Scientist: How does the starting design, a 74-residue minibinder, sit on its target, a TAL effector repeat-containing protein from Xanthomonas oryzae?

Target sequence: GKQALETVQRLLPVLCQDHGLIPDQVVAIASNIGGKQALETVQRLLPVLCQDHGLTPDQVVAIANNNGGKQALETVQRLLPVLCQDHGLIPDQVVAIASNIGGKQALETV

Starting binder: DEIEELVELASRIIQERGAEPTPFEFQFLAIAAGQIALRLARRRGLPEEEVRRRVRERLREDFEAYLRELEARQ

Predicted starting complex, target first:
């Protein structure tokens, strides 16, 4: 509604101009439950996820574009290094987990 | 038992990740631990469906215990 529109208007320039997102991605993220918080989290975490952890902006968007995307982004930031470095996962696997938790019960996807 | 070693590994991955996880983080770790265990099972030639079943059962039990502990704290 109005809150999502205001958030898109405020963040669209910085996310598109500075971080390379397209407007459709910003609108999609904003349209989820908690979309305001997810967009703010993308603005904050996209640099570290891309520069330090090797994700692409499209992967960050995929994680953010779910209900509760803020929590998914923060979890990936915290766990991706240890899961990849200590346990041999690749970043694509971590992104897939983060993007799908809202859609299925976690234990059924094991 | 080689399968039980992988089941214990999956449970340990969740328990060794430090501070108490949120329910979302627990579920995230459970999926990751399961994938790690299944990759090792495949590499070692173990029966993947049996490993999957036993890991899933153990991680479900771990999650239910975690939720009971969380509720007890109120």

Colleague: Every structure and binding outcome here is a model's output, not a measurement. The binder's second helix lies across the target's helices. Its Phe28 nestles among target Thr75, Val76, Leu79, Leu83, Val94, Ile97, Ala98 and Ile101, with Phe24 and Ile31 alongside, while Glu25 forms a salt bridge with target Arg78. The first helix meets target Val82 and His87, and the third reaches target Leu107 and Val110.

Scientist: Does the binder gain or lose affinity with glutamine 27 to lysine and arginine 39 to glutamate?

Colleague: It gains predicted affinity and becomes the current lead. On the second helix, Gln27 rests against target Ala106, which Lys27 only grazes. Glu39 gives up Arg39's hydrogen bonds to the target backbone at His87 and Gly88. These thinner contacts don't explain the gain.

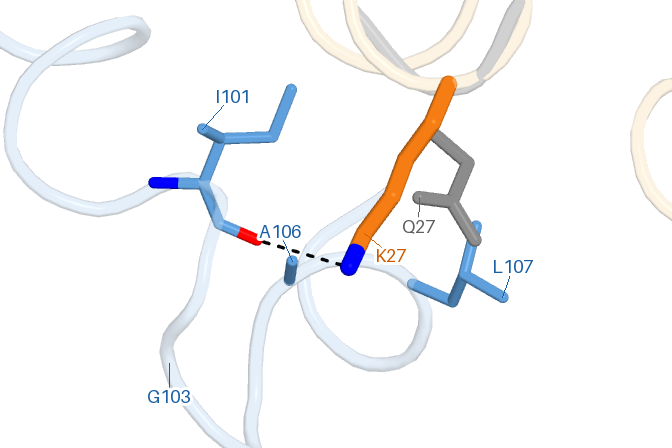
Glutamine 27 to lysine near target Ile101, Ala106 and Leu107, with the old side chain gray, the new orange and the target blue. These views use one predicted model apiece and draw its polar contacts as dashes; only those that persist from model to model count as bonds in the text.

Scientist: Are leucine 9 to glutamate, alanine 30 to valine and isoleucine 36 to valine an improvement on that lead?

Colleague: No, the mutant is predicted to be on par, so the lead stays. Glu9 brushes target His87, Val30 settles against target Ala106 and Leu107, and Val36 keeps isoleucine's partners. The added contact brings no net benefit.

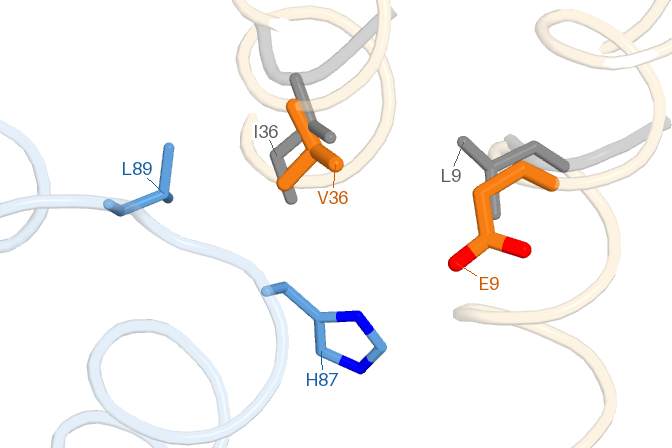
Isoleucine 36 to valine and leucine 9 to glutamate, with target His87 and Leu89.

Scientist: What would you anticipate from isoleucine 13 to histidine, arginine 17 to lysine and arginine 56 to phenylalanine?

Colleague: A large decline in predicted binding. His13 and Lys17 both hydrogen-bond to target His87, but on the third helix, Phe56 trades arginine's hydrogen bonds to the target backbone at Glu108 and Val110 for packing against Leu107. That loss may outweigh the new bonds.

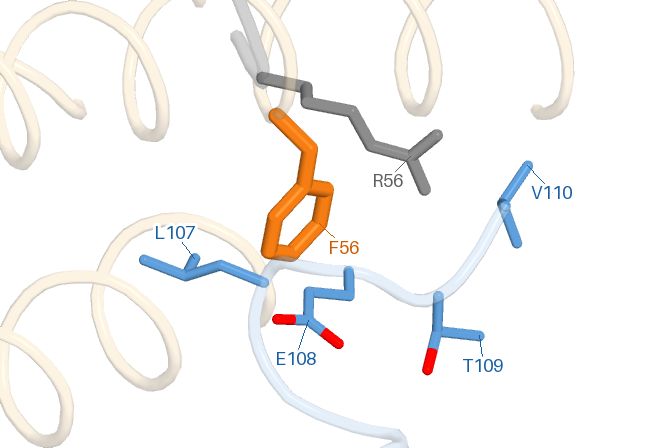
Arginine 56 to phenylalanine, with target Leu107 through Val110.

Scientist: Is the mutant with isoleucine 31 to methionine and glutamine 35 to histidine the better binder?

Colleague: No, it's predicted worse. Met31 keeps isoleucine's contacts and adds target Thr109, while His35 stays on target Ile97. No partner is lost, though flexible methionine may cost more to hold still.

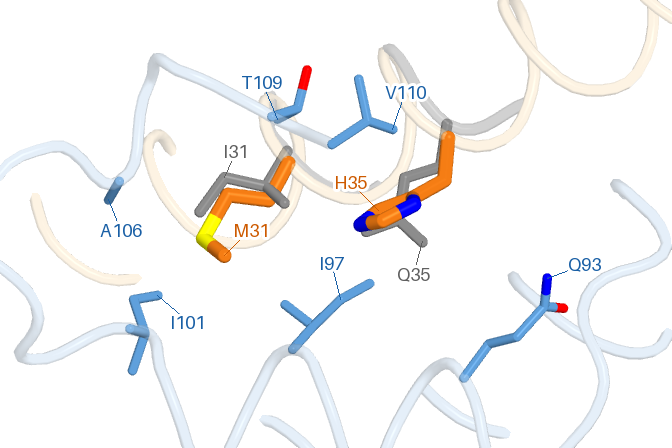
Isoleucine 31 to methionine and glutamine 35 to histidine, with target Ile97, Ile101 and Thr109.

Scientist: Will arginine 17 to lysine, phenylalanine 24 to alanine and isoleucine 36 to valine let it engage more strongly?

Colleague: No, far less strongly, by prediction. Phe24 covers target Gln71, Ala72, Thr75 and Ile101, whereas alanine reaches only Gln71. Losing the ring is a plausible cause, though Lys17 also lacks a stable partner and Val36 leaves target His87.

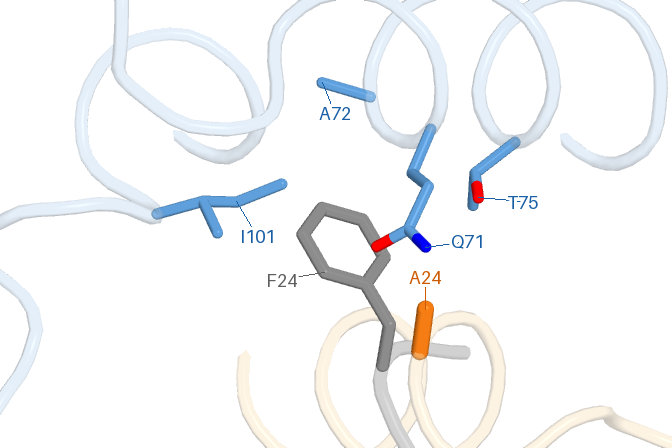
Phenylalanine 24 to alanine, with target Gln71, Ala72, Thr75 and Ile101.

Scientist: Does affinity rise or fall with lysine 27 to tyrosine, glutamine 35 to valine and leucine 40 to arginine?

Colleague: Neither; predicted affinity is conserved, and the lead stands. Tyr27 and Arg40 only skim the target, and Val35 lets go of target Ile97. A new hydrogen bond from binder Glu39 to target Gln93 may compensate.

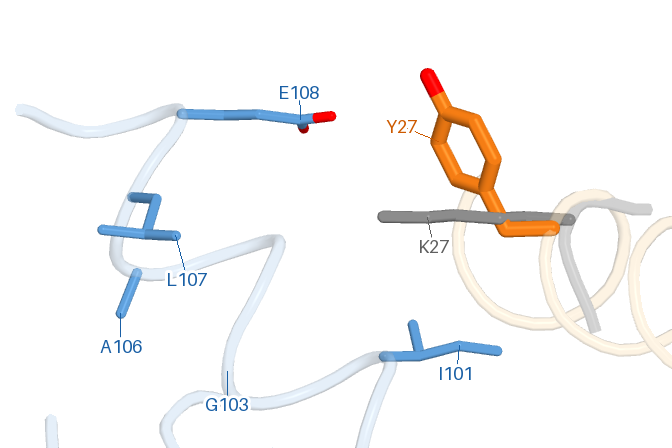
Lysine 27 to tyrosine, with target Ile101, Gly103 and Ala106.

Scientist: Do proline 21 to leucine, glutamine 35 to leucine and isoleucine 36 to valine improve on the current lead?

Colleague: Yes, a predicted improvement, and all three carry forward. Loop position 21 stays off the target, and Val36 keeps target Leu89 while losing His87. Leu35 replaces a polar amide against target Ile97, plausibly a better hydrophobic match, although its effect isn't isolated.

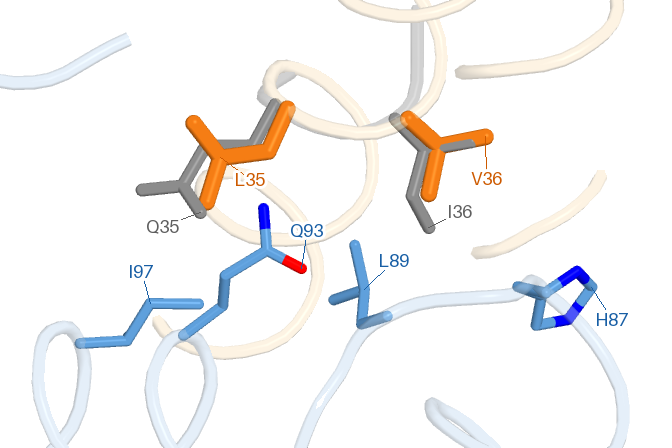
Isoleucine 36 to valine and glutamine 35 to leucine, with target His87, Leu89 and Ile97.

Scientist: What do you expect from isoleucine 13 to valine, glutamate 25 to asparagine and arginine 52 to leucine?

Colleague: A steep predicted decline, with no reliable bound structure. In the lead, Ile13 meets target His87, Arg52 meets target Val110, and Glu25 pairs with target Arg78. Neutral asparagine cannot keep that salt bridge, which may contribute.

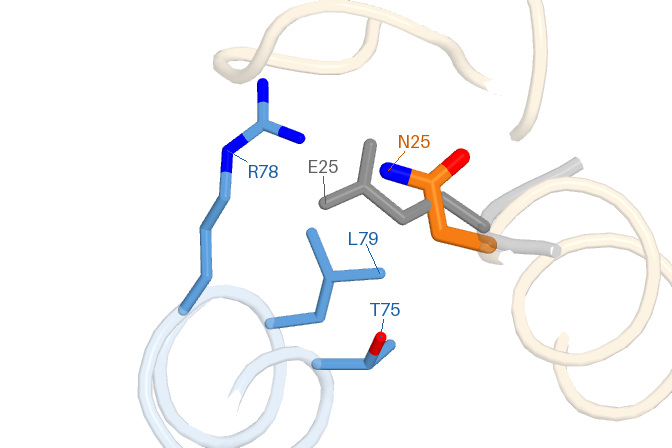
Glutamate 25 to asparagine, overlaid on the earlier design's pose, with target Thr75, Arg78 and Leu79.

Scientist: Do isoleucine 13 to phenylalanine and leucine 38 to valine make a better binder?

Colleague: No, it's predicted much worse. On the first helix, Phe13 still lies against target His87, and Val38 loses only a glancing touch on target Val110. The contacts leave so large a drop unexplained.

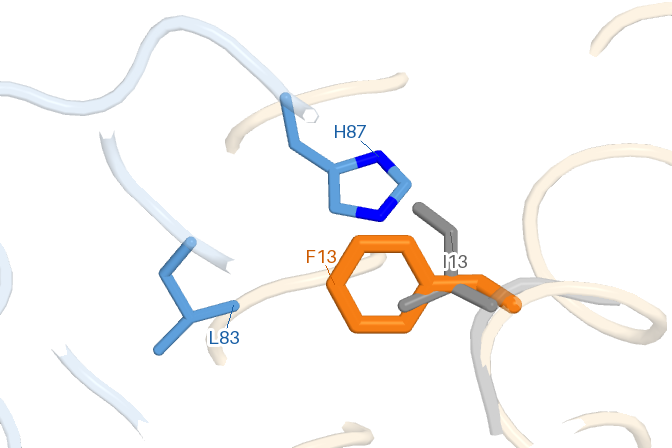
Isoleucine 13 to phenylalanine, with target Leu83 and His87.

Scientist: Will lysine 27 to glutamine and valine 36 to isoleucine strengthen binding?

Colleague: No, modelled binding is weaker. Both restore starting residues: Gln27 grazes target Ile101 as lysine does, and Ile36 regains target His87. The lead's pair is favored here despite touching less, for no evident reason.

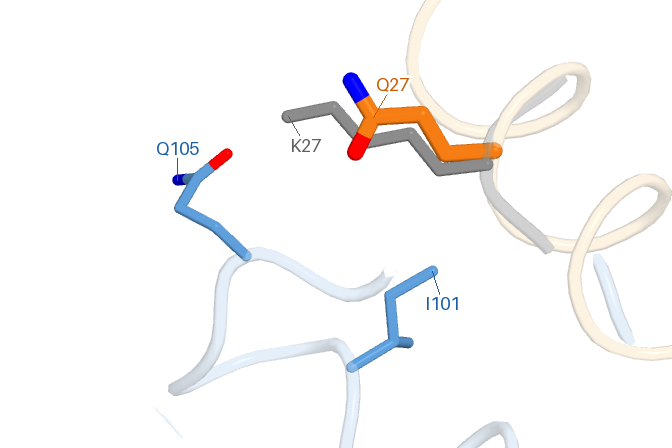
Lysine 27 to glutamine, with target Ile101 and Gln105.

Scientist: Is affinity gained or lost with arginine 17 to leucine, phenylalanine 24 to asparagine and alanine 32 to isoleucine?

Colleague: Predicted affinity falls sharply, and the binder's placement becomes uncertain. The lead has Arg17 against target Leu79 and Ala32 against target Leu83. Isoleucine may crowd the latter site, while small, polar asparagine probably cannot replace Phe24's broad packing.

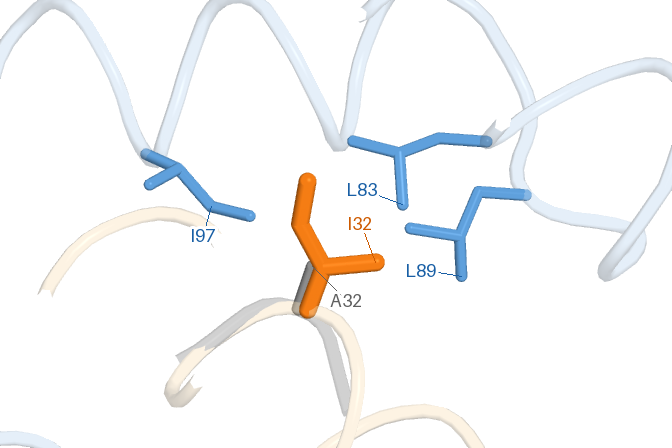
Alanine 32 to isoleucine, overlaid on the earlier design's pose, with target Leu83, Leu89 and Ile97.

Scientist: Is glutamate 25 to tryptophan with alanine 32 to leucine an improvement?

Colleague: No, it's a big predicted step backward, without a trustworthy arrangement to inspect. Tryptophan removes the charge facing target Arg78, and leucine adds bulk beside target Leu83. Either could be responsible.

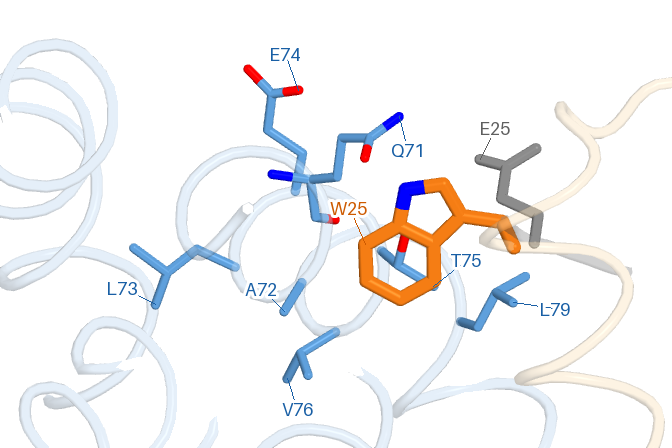
Glutamate 25 to tryptophan, overlaid on the earlier design's pose, with target Gln71 through Val76 and Leu79.

Scientist: What would you anticipate from glutamate 20 to tryptophan and isoleucine 31 to tyrosine?

Colleague: A decline in computed binding. Glu20, in the binder's loop, forms a salt bridge with target Arg78, while Trp20 finds no partner. Tyr31 adds target Thr109, but binder Phe28 loses target Ile101, so the larger side chain may disturb its neighbor.

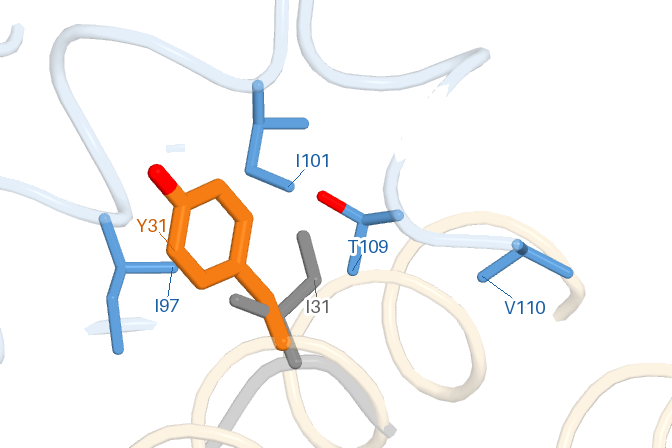
Isoleucine 31 to tyrosine, with target Ile97, Ile101 and Thr109.

Scientist: Is the mutant with glutamate 20 to aspartate and alanine 32 to glycine the better binder?

Colleague: Yes, predicted better, and it becomes the current lead. Asp20 exchanges the salt bridge for a backbone hydrogen bond with target Arg78. Gly32 only skims target Leu83, but binder Glu25 and Phe28 gain target Leu79, and Leu35 gains target Leu89. Removing the methyl group may let the helix settle closer, though either mutation could matter.

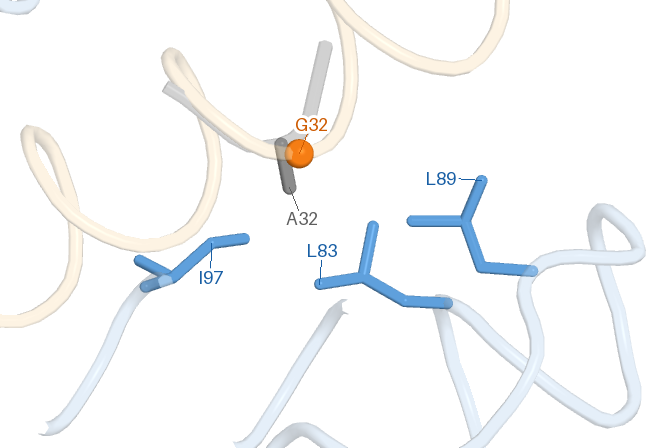
Alanine 32 to glycine, with target Leu83, Leu89 and Ile97.

Scientist: Will glutamate 25 to aspartate and leucine 59 to alanine let it engage more strongly?

Colleague: No, less strongly, as modelled. Asp25 keeps the salt bridge and hydrogen-bonds to target Thr75, but loses glutamate's packing against target Arg78 and Leu79, so length may matter alongside charge. Ala59 brushes target Leu107 and might also loosen the binder's own fold.

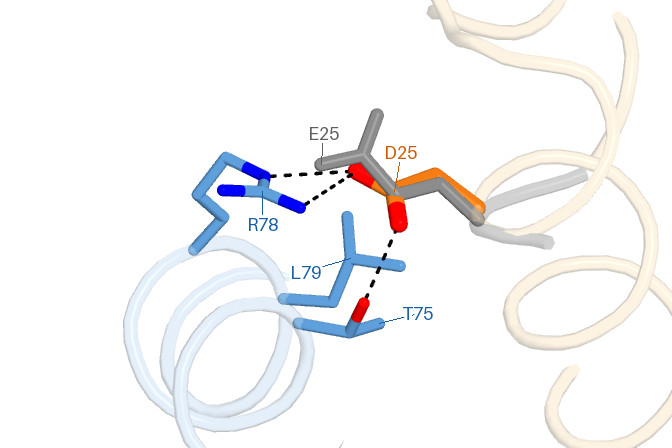
Glutamate 25 to aspartate, with target Thr75, Arg78 and Leu79.

Scientist: Does it gain or lose affinity with lysine 27 to threonine, phenylalanine 28 to histidine and leucine 35 to valine?

Colleague: It loses a great deal of predicted affinity, and no dependable complex emerges. Lys27 has only light contacts to lose. Polar histidine probably suits Phe28's hydrophobic pocket poorly, and valine may fall short of target Leu89 and Ile97.

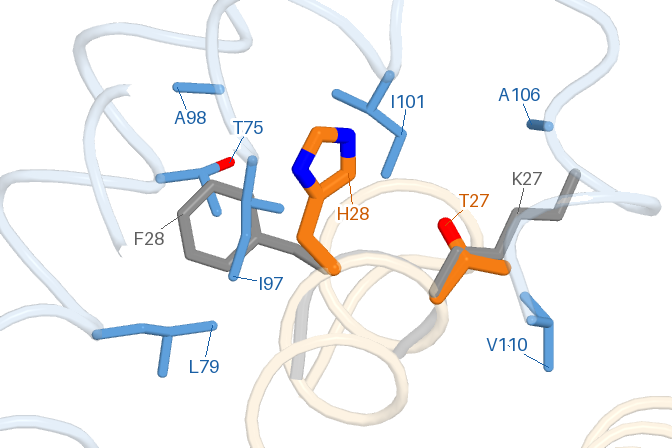
Phenylalanine 28 to histidine and lysine 27 to threonine, overlaid on the earlier design's pose, with target Leu79, Ile97 and Ile101.

Scientist: Do threonine 22 to glycine and lysine 27 to tyrosine improve binding?

Colleague: No, they're predicted on par, so neither is kept. Loop position 22 stays clear of the target. Tyr27 presses against target Ile101, Ala106 and Leu107, which lysine only grazes, but binder Phe63 loses target Leu107 and Glu25 loses target Leu79, perhaps cancelling any benefit.

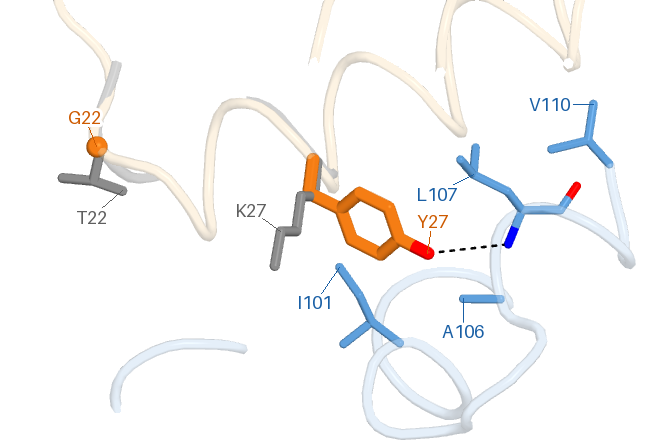
Lysine 27 to tyrosine and threonine 22 to glycine, with target Ile101, Ala106 and Leu107.

Scientist: What do you expect from phenylalanine 28 to leucine and alanine 33 to aspartate?

Colleague: A large predicted decline, with the binding geometry unresolved. Leucine probably underfills the pocket, and aspartate puts a charge where Ala33 brushes the target's hydrophobic Leu83.

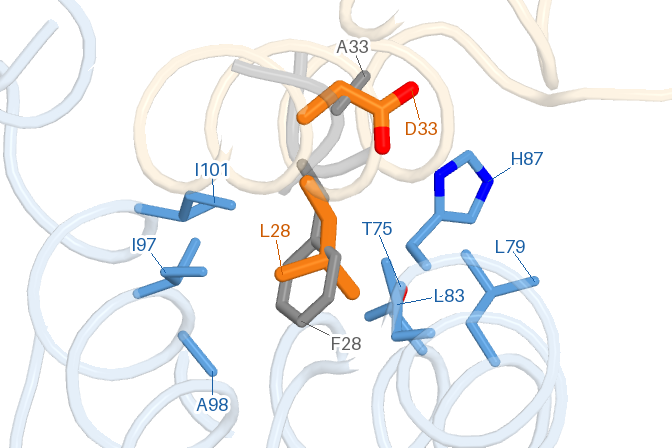
Phenylalanine 28 to leucine and alanine 33 to aspartate, with target Leu79, Leu83 and Ile97.

Scientist: Do lysine 27 to aspartate, phenylalanine 28 to leucine and arginine 60 to phenylalanine make a better binder?

Colleague: No, it's predicted far worse. Asp27 leans on target Ile101 and Ala106, and Phe60 on target Leu107, but Leu28 misses target Val76, Leu83 and Val94. That again suggests the ring matters, though it never changes alone.

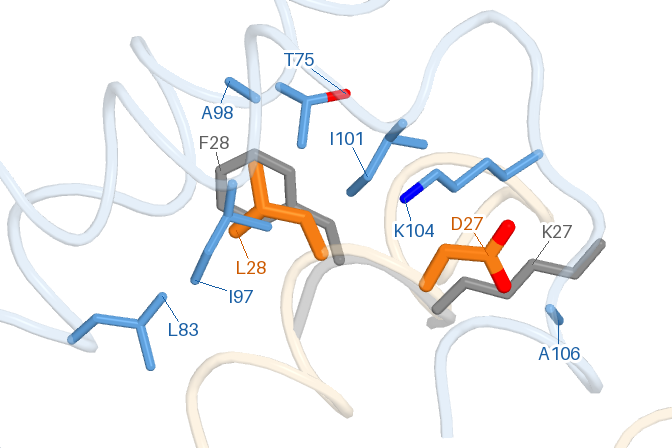
Phenylalanine 28 to leucine and lysine 27 to aspartate, with target Leu83, Ile101 and Ala106.

Scientist: Which design comes out best overall?

Colleague: The current lead, predicted to bind far better than the start, with a confidently modelled interface. It carries Asp20, Leu21, Lys27, Gly32, Leu35, Val36 and Glu39.

Final binder: DEIEELVELASRIIQERGADLTPFEFKFLAIGAGLVALELARRRGLPEEEVRRRVRERLREDFEAYLRELEARQ

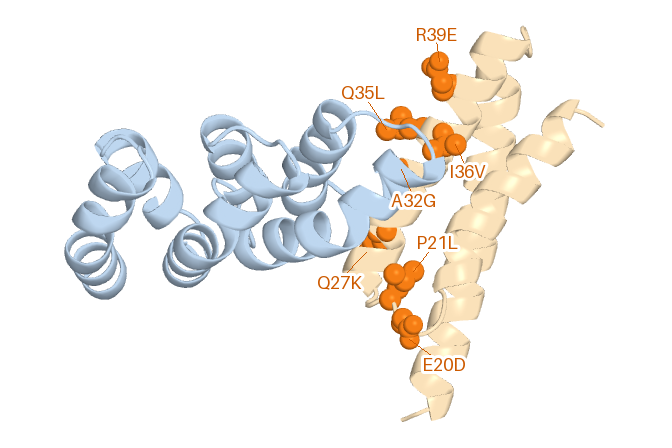
The final complex, with the target pale blue, the binder pale orange and side chains that differ from the start as orange spheres.

Scientist: What does this target want from a binder?

Colleague: The predictions favor a close-fitting hydrophobic face on the second helix, although the mutations come in groups, so individual preferences are inferred. That face has Phe28 filling the target pocket around Leu79, Ile97 and Ile101, flanked by Phe24 and Ile31. It has a tiny residue at 32, and aliphatic Leu35 and Val36 against target Leu89. At its edge, Glu25 offers target Arg78 both charge and packing. Binder Ile13 and Arg56 add support at target His87 and Val110, while position 27 can accommodate lysine or tyrosine.

The predictions disfavor mutants that remove either phenylalanine ring, add bulk at 32, shorten or neutralize Glu25, put a ring at 13, or place methionine or tyrosine at 31. Extra contacts alone are no assurance of better predicted binding.